Mutations in a minibinder against a Bacillota molybdopterin oxidoreductase

Target, molybdopterin oxidoreductase (possibly a single domain): MKELVCIICPRGCHLKISDNMNVSGNFCPRGAKYAIQELTDPKRTLTSTVKIDSKILRVCPVKSLYPIPKNKILEAMKFVNEIHLKAPIKIGEIVLKDLAGTGVPLVTTREIKE

Starting binder: SEEDLENLNWGVIDDNEYVIAMYNGEPHQVPRSQIKGLTPEEIHEALTDEELRRRLLRAILKIIQ

Modelled complex:
Amino acid sequence: MKELVCIICPRGCHLKISDNMNVSGNFCPRGAKYAIQELTDPKRTLTSTVKIDSKILRVCPVKSLYPIPKNKILEAMKFVNEIHLKAPIKIGEIVLKDLAGTGVPLVTTREIKE
Amino acid sequence: SEEDLENLNWGVIDDNEYVIAMYNGEPHQVPRSQIKGLTPEEIHEALTDEELRRRLLRAILKIIQ
Repeated sequence: MKELVCIICPRGCHLKISDNMNVSGNFCPRGAKYAIQELTDPKRTLTSTVKIDSKILRVCPVKSLYPIPKNKILEAMKFVNEIHLKAPIKIGEIVLKDLAGTGVPLVTTREIKE
Repeated sequence: SEEDLENLNWGVIDDNEYVIAMYNGEPHQVPRSQIKGLTPEEIHEALTDEELRRRLLRAILKIIQ
């Protein structure tokens, strides 16, 4: 069972959410919706590659620095697919500051010197 | 074709149900079960191993064409 405080209105309802996603403690329907949205927004780390101009590799591996919302993964891949880097590249270099509007940077996971 | 291979990209996430393939600017969710000839470990290694990358991309291309 999960517990959280509703922030939708000044009442501050103390919400309880069962393992099968039944919400109690809410005064209005928006409190139940808020609880469900907070618990059903799973996050995942995206790991992929981007194109690179280099002598040794055609792609550079990258990842989201932190997990991003799972429902943003396909959109994130569209942004990743448009990136083209040029060697040299250091490990951990920020490629995008804000992947798919998530506030999470996309970073390199390998150094490519040439 | 080898040109199609150069225009194909992929990504993975923590839950391992599918690989996300980018082909002709569009995302495709490719179920891991349809990718033959590579283990889950080899798919992960394809991020850093060029031979495995090419093998993975060829397998994906056959599925989405």

All structures and binding outcomes described here were computed predictions, and none was measured experimentally.

Round 1. T48Y was made in the binder's second helix, where threonine only grazed target P61 and R110. For this variant, we would expect binding to be stronger than the starting design's, and it became the incumbent. The tyrosine lay against both residues and hydrogen-bonded to target T109, while its backbone bonded to R110. The long ring with its polar tip probably bridged a gap that threonine could not.

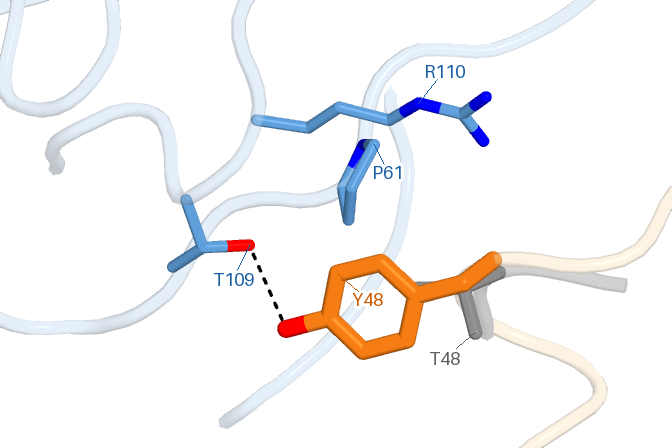
T48Y beside target P61, T109 and R110, with the old side chain in gray, the new one in orange and target residues in blue. In every panel, a dashed line is a polar contact in that particular model; the text goes by what most predictions agree on, which may be fewer bonds.

Round 2. E6Q, P27S and R53K altered a first-helix salt bridge to target R58, a third-strand contact with target K78 and a third-helix contact with target V59, respectively. Predicted affinity fell far below the incumbent's, and the set was discarded. All three new residues made only marginal contact, and binder Y48 lost its backbone bond to target R110. The lost charge pair and looser packing may both have contributed.

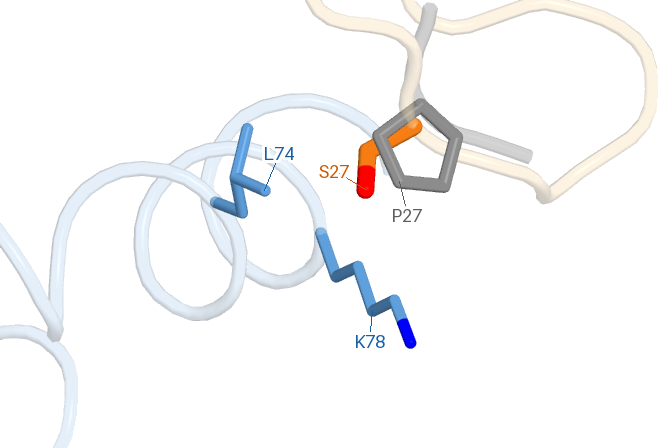
P27S with target L74 and K78.

Round 3. I13D and R32V changed two binder loop residues. I13 had rested against target R44, L46 and I73, whereas R32 had no lasting contact. Modelled binding of the target improved, and both mutations were kept. D13 retained only the contact with R44, and V32 stayed off the interface. Both changes made the binder more negative, which may have suited a site bearing R44 and K70, although neither was tested alone.

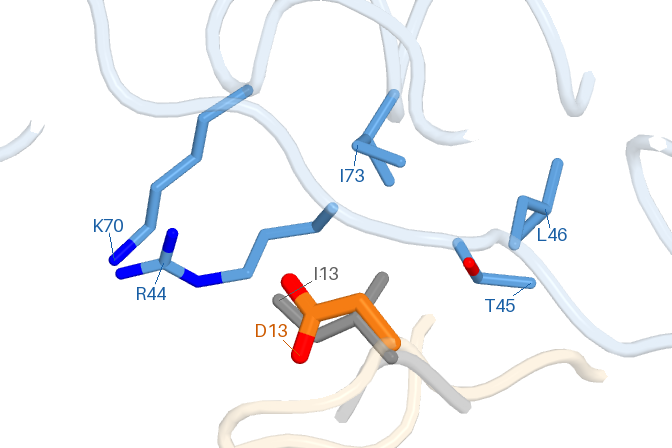
I13D with target R44, T45, L46, K70 and I73.

Round 4. N9H and P27F were combined. In the binder's first strand, N9 had hydrogen-bonded to the backbone and side chain of target T49, while P27 had leaned on target K78. We would expect this variant to bind more weakly than the incumbent, which stayed in place. H9 bonded to target S48 instead and met M77, V80 and N81, and F27 covered target L74, M77 and K78. Binder I20 and M22 each lost some packing, so the larger rings may have displaced useful contacts.

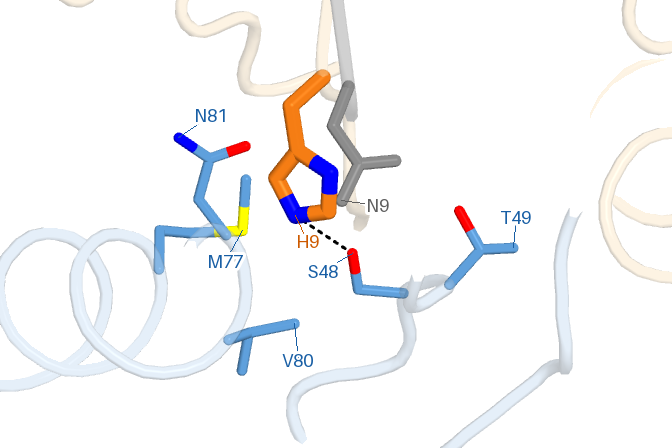
N9H with target S48, T49, M77, V80 and N81.

Round 5. M22F replaced a second-strand methionine that lay against the target helix at M77, K78 and N81. Predicted affinity held at about the incumbent's level, and the mutation was not adopted. Phenylalanine met the same residues, while binder P27 lost contact with target K78. This patch apparently had room for a ring but offered no net reward for one.

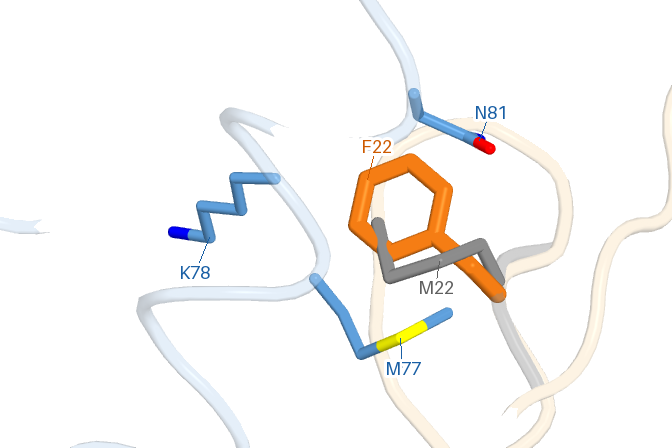
M22F with target M77, K78 and N81.

Round 6. The mutations were D13S, D15A and I20L. Both loop aspartates had touched target R44, and D15 had formed salt bridges with R44 and K70. I20, in the second strand, had rested on target I73, L74 and M77. Computed binding deteriorated, and the set was rejected. S13 and A15 still touched R44, but the salt bridges were gone, and L20 missed L74. Removing negative charge beside basic residues was a plausible cause, though the leucine may have shared the blame.

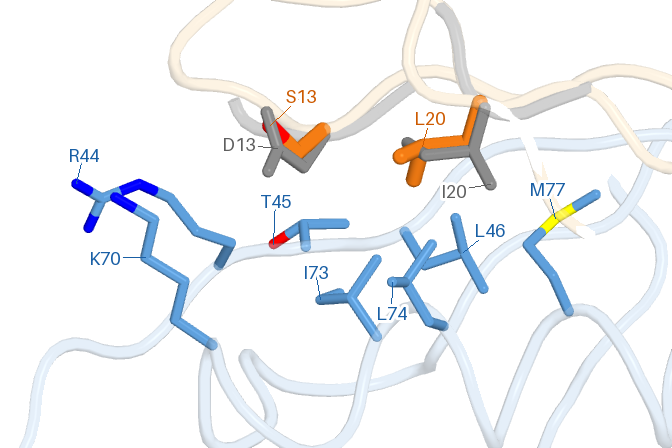
I20L and D13S with target R44, K70, I73, L74 and M77.

Round 7. E6V, V12L and D13E were made together. E6 had paired with target R58, first-strand V12 had bonded backbone to backbone with target T47, and D13 had touched target R44. Binding would be expected to be weaker than the incumbent's, so none was kept. V6 touched R58 without a salt bridge, L12 preserved the backbone bond, and E13 added contact with target I73 and a salt bridge to K70. As in round 2, a setback accompanied loss of the acid at position 6, suggesting that its charge mattered.

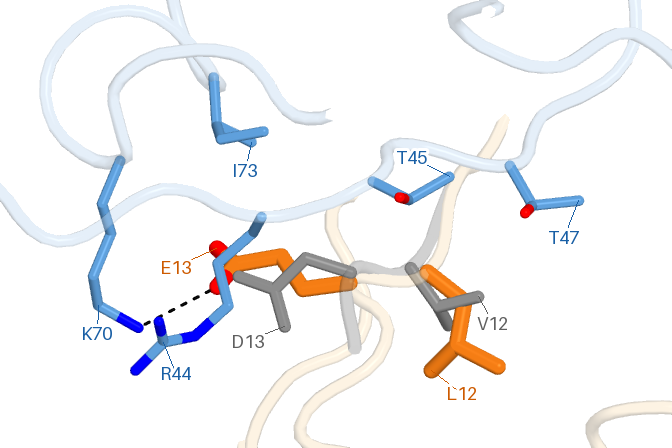
D13E and V12L with target R44, T45, T47, K70 and I73.

Round 8. M22P and P27Q altered residues that faced the target helix, M22 at M77, K78 and N81, and P27 at K78. Predicted affinity diminished, and the incumbent stood. Neither replacement packed against K78, although P22 kept M77 and N81 and Q27 hydrogen-bonded to the backbone of target L74. Proline lacks an amide hydrogen and may have disturbed the binder's second strand, but its effect was not separated from the glutamine's.

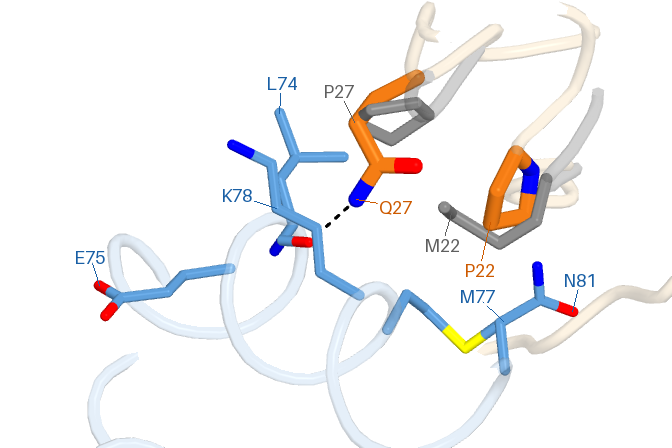
M22P and P27Q with target L74, M77, K78 and N81.

Round 9. P27Y, Q29S and L47Q were introduced. Third-strand P27 and Q29 had contacted target K78 and L74, respectively, and second-helix L47 had sat against target T47 and S48. Modelled binding deteriorated, and the mutations were dropped. Y27 lay against L74 and K78 and bonded to the L74 backbone, S29 lost steady contact, and Q47 met target P61 in place of the leucine's partners. Lost packing at binder positions 29 and 47 may have outweighed the tyrosine's new contacts.

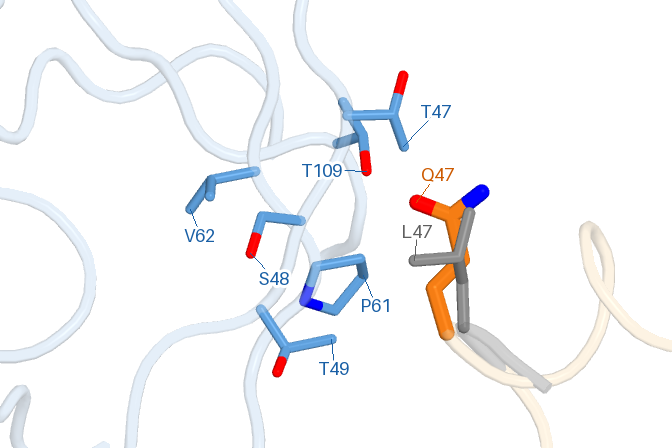
L47Q with target T47, S48, T49 and P61.

Round 10. L47N alone changed the binder leucine that rested on target T47 and S48. We would expect far weaker binding than the incumbent's, and the leucine was retained. Asparagine touched target T49 instead. Although threonine and serine are polar, this stretch of target strand seemed to prefer a nonpolar cover, perhaps because a partly buried amide sheds water at a cost.

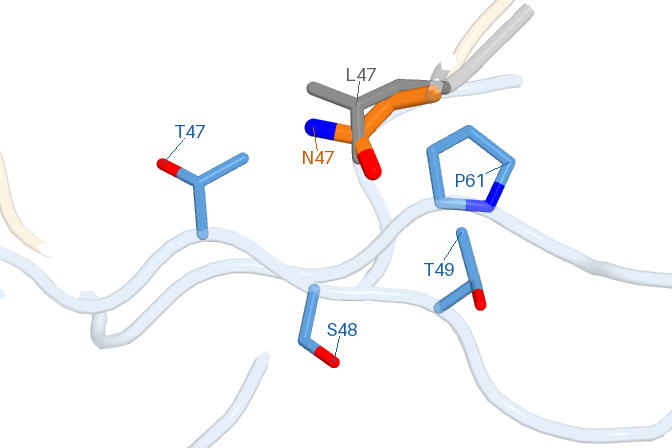
L47N with target T47, S48, T49 and P61.

Round 11. N9D and L47W changed the binder's hydrogen-bonding partner for target T49 and its contact with target T47 and S48. Predicted affinity dropped steeply, and the pair was discarded. The complex could not be modelled reliably, so no contacts could explain the result. Aspartate lacks asparagine's side-chain hydrogen-bond donor, and tryptophan may have been too bulky, but either explanation was conjecture.

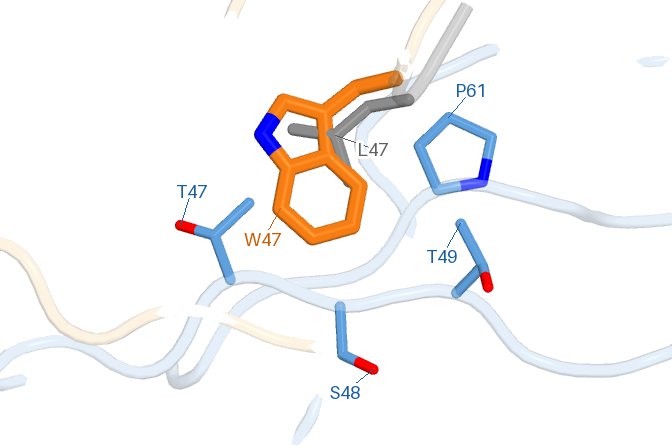
L47W with target T47, S48, T49 and P61.

Round 12. The mutations were D14R, G25Q and R53W. Loop residue D14 had touched target R44 and T45 and hydrogen-bonded to the T45 backbone. G25, in another loop, had no steady partner, and R53 had met target V59. Computed binding deteriorated sharply, leaving the incumbent unchanged. R14 only brushed T45, Q25 grazed target N81, and W53 still met V59. Binder D15 lost its salt bridge to target K70, and binder R54 lay close to target R58. Repulsion between positive charges was a likely contributor.

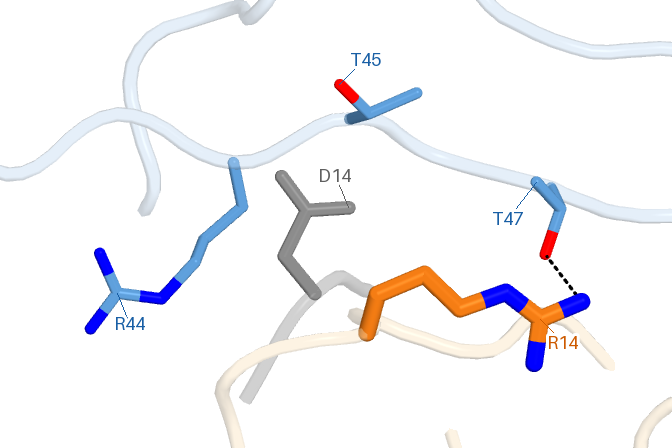
D14R with target R44, T45 and T47.

Round 13. D14K alone replaced the same aspartate beside target R44 and T45. This variant would be expected to bind far more weakly than the incumbent and was rejected. K14 made a backbone bond with T45 but left R44. Binder D15 again lost target K70, and binder I20 and Q29 lost target I73 and L74, respectively. Charge reversal here was enough for a large predicted loss, probably by unsettling the acidic loop, and could account for much of round 12.

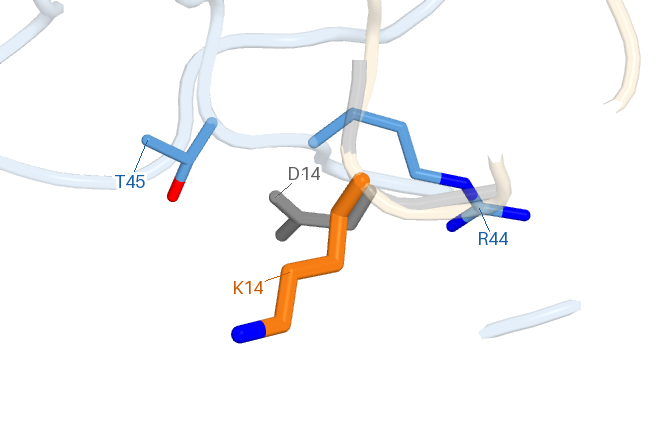
D14K with target R44 and T45.

Round 14. M22V shortened the binder side chain that contacted target M77, K78 and N81. Predicted affinity was essentially retained, and the incumbent kept its methionine. Valine met M77 and N81 but not K78, and binder I20 lost target I73. Together with M22F, this suggested that position 22 accepted hydrophobic residues of varied size, and that its lost K78 contact alone did not explain round 8.

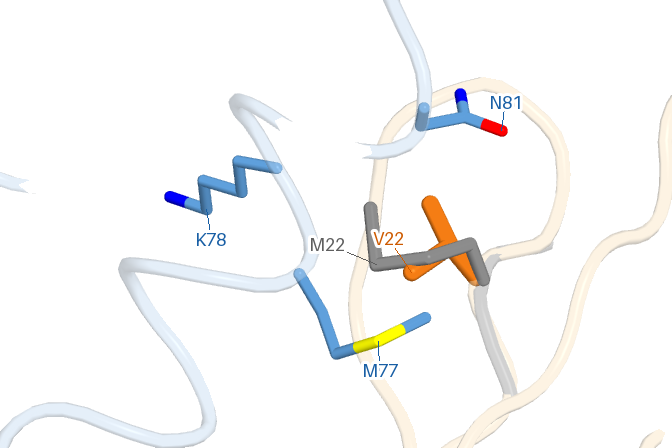
M22V with target M77, K78 and N81.

Round 15. E6D, W10Y and Q29I were combined. E6 had formed the salt bridge to target R58, first-strand W10 had hydrogen-bonded through its backbone to target S48, and Q29 had rested on target L74. Modelled binding improved, and all three were carried forward. D6 and Y10 preserved their predecessors' bonds, while I29 only skimmed L74. Binder L47 gained contact with target T49, and binder R53 hydrogen-bonded to it, although binder I20 lost target I73 and L74. The binder may have settled more closely against the target strand, but no single mutation could be credited.

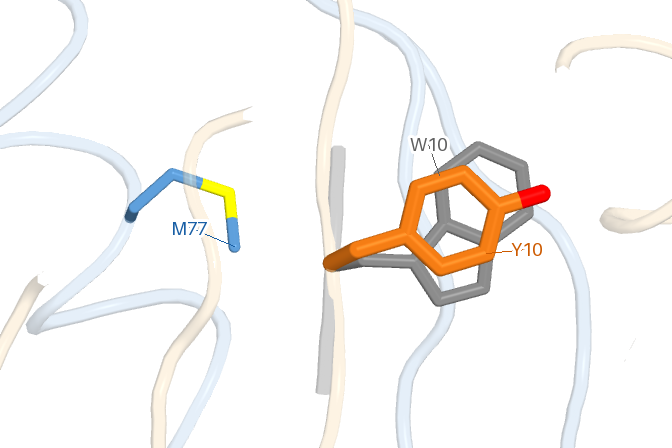
W10Y with target M77.

Round 16. N16M, V30I and E45Q changed binder residues in a loop, the third strand and the second helix, none in steady contact with the target. We would expect binding on par with the incumbent's, and the set was not adopted. The replacements also stayed off the interface, which probably explained their small effect. Binder E17 gained a salt bridge to target K70, while binder Y48 lost packing against target R110.

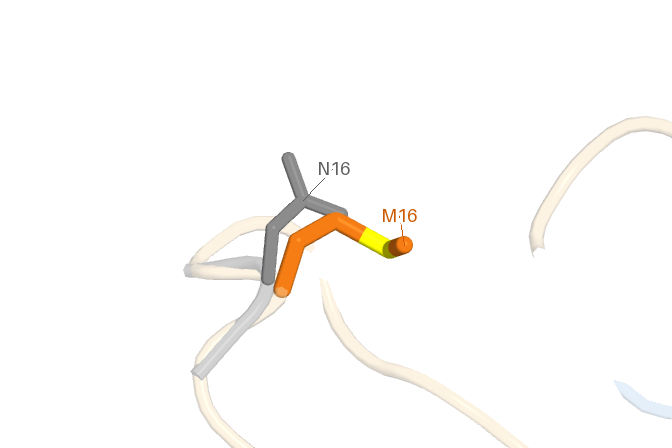
N16M, with no target residue near enough to be drawn.

Round 17. Y23F and L38F altered second-strand and loop positions of the binder that had no lasting target contact. Predicted affinity was little changed, and the incumbent was kept. Neither phenylalanine engaged the target. Binder D13 and E17 gained salt bridges to target K70, and binder Y48 again lost packing against target R110. Extra charge pairs with K70 thus brought no evident net gain.

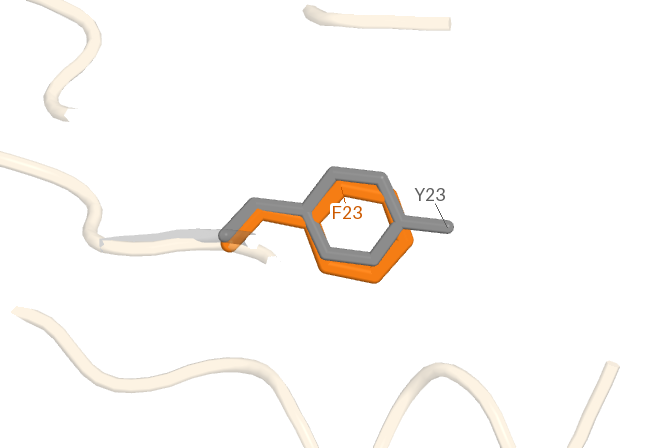
Y23F, with no target residue near enough to be drawn.

The best design overall came from round 15 and carried E6D, W10Y, I13D, Q29I, R32V and T48Y. Its interface was modelled with confidence, and its predicted binding was far stronger than the starting design's.

Final binder: SEEDLDNLNYGVDDDNEYVIAMYNGEPHIVPVSQIKGLTPEEIHEALYDEELRRRLLRAILKIIQ

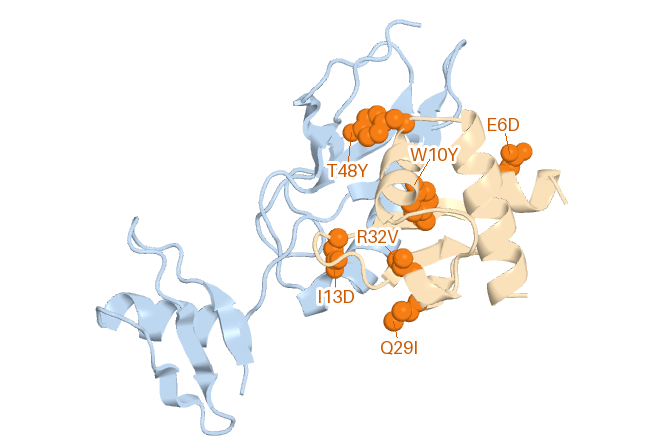
The final complex, with the target in pale blue, the binder in pale orange and side chains that differ from the start as orange spheres.

The predictions favored a binder whose first strand ran along target T47 to T49, with backbone bonds from positions 10 and 12 and an asparagine at 9 bonding to T49. They favored leucine at binder position 47 against that same strand, and tyrosine at 48 reaching target P61, T109 and R110. The target's basic residues were best met by acids: aspartates at binder positions 13 to 15 near R44 and K70, and an acid at 6 opposite R58. Against the target helix, binder I20, a hydrophobic residue at 22 (methionine, phenylalanine or valine) and P27 served well, while binder R53 contacted target V59 and T49.

The clearest things to avoid were a positive charge at binder position 14 and the polar asparagine at 47, each predicted to be very costly on its own. Replacing N9, D15, P27 or R53, or removing the charge at 6, also accompanied weaker predicted binding, though always alongside other mutations.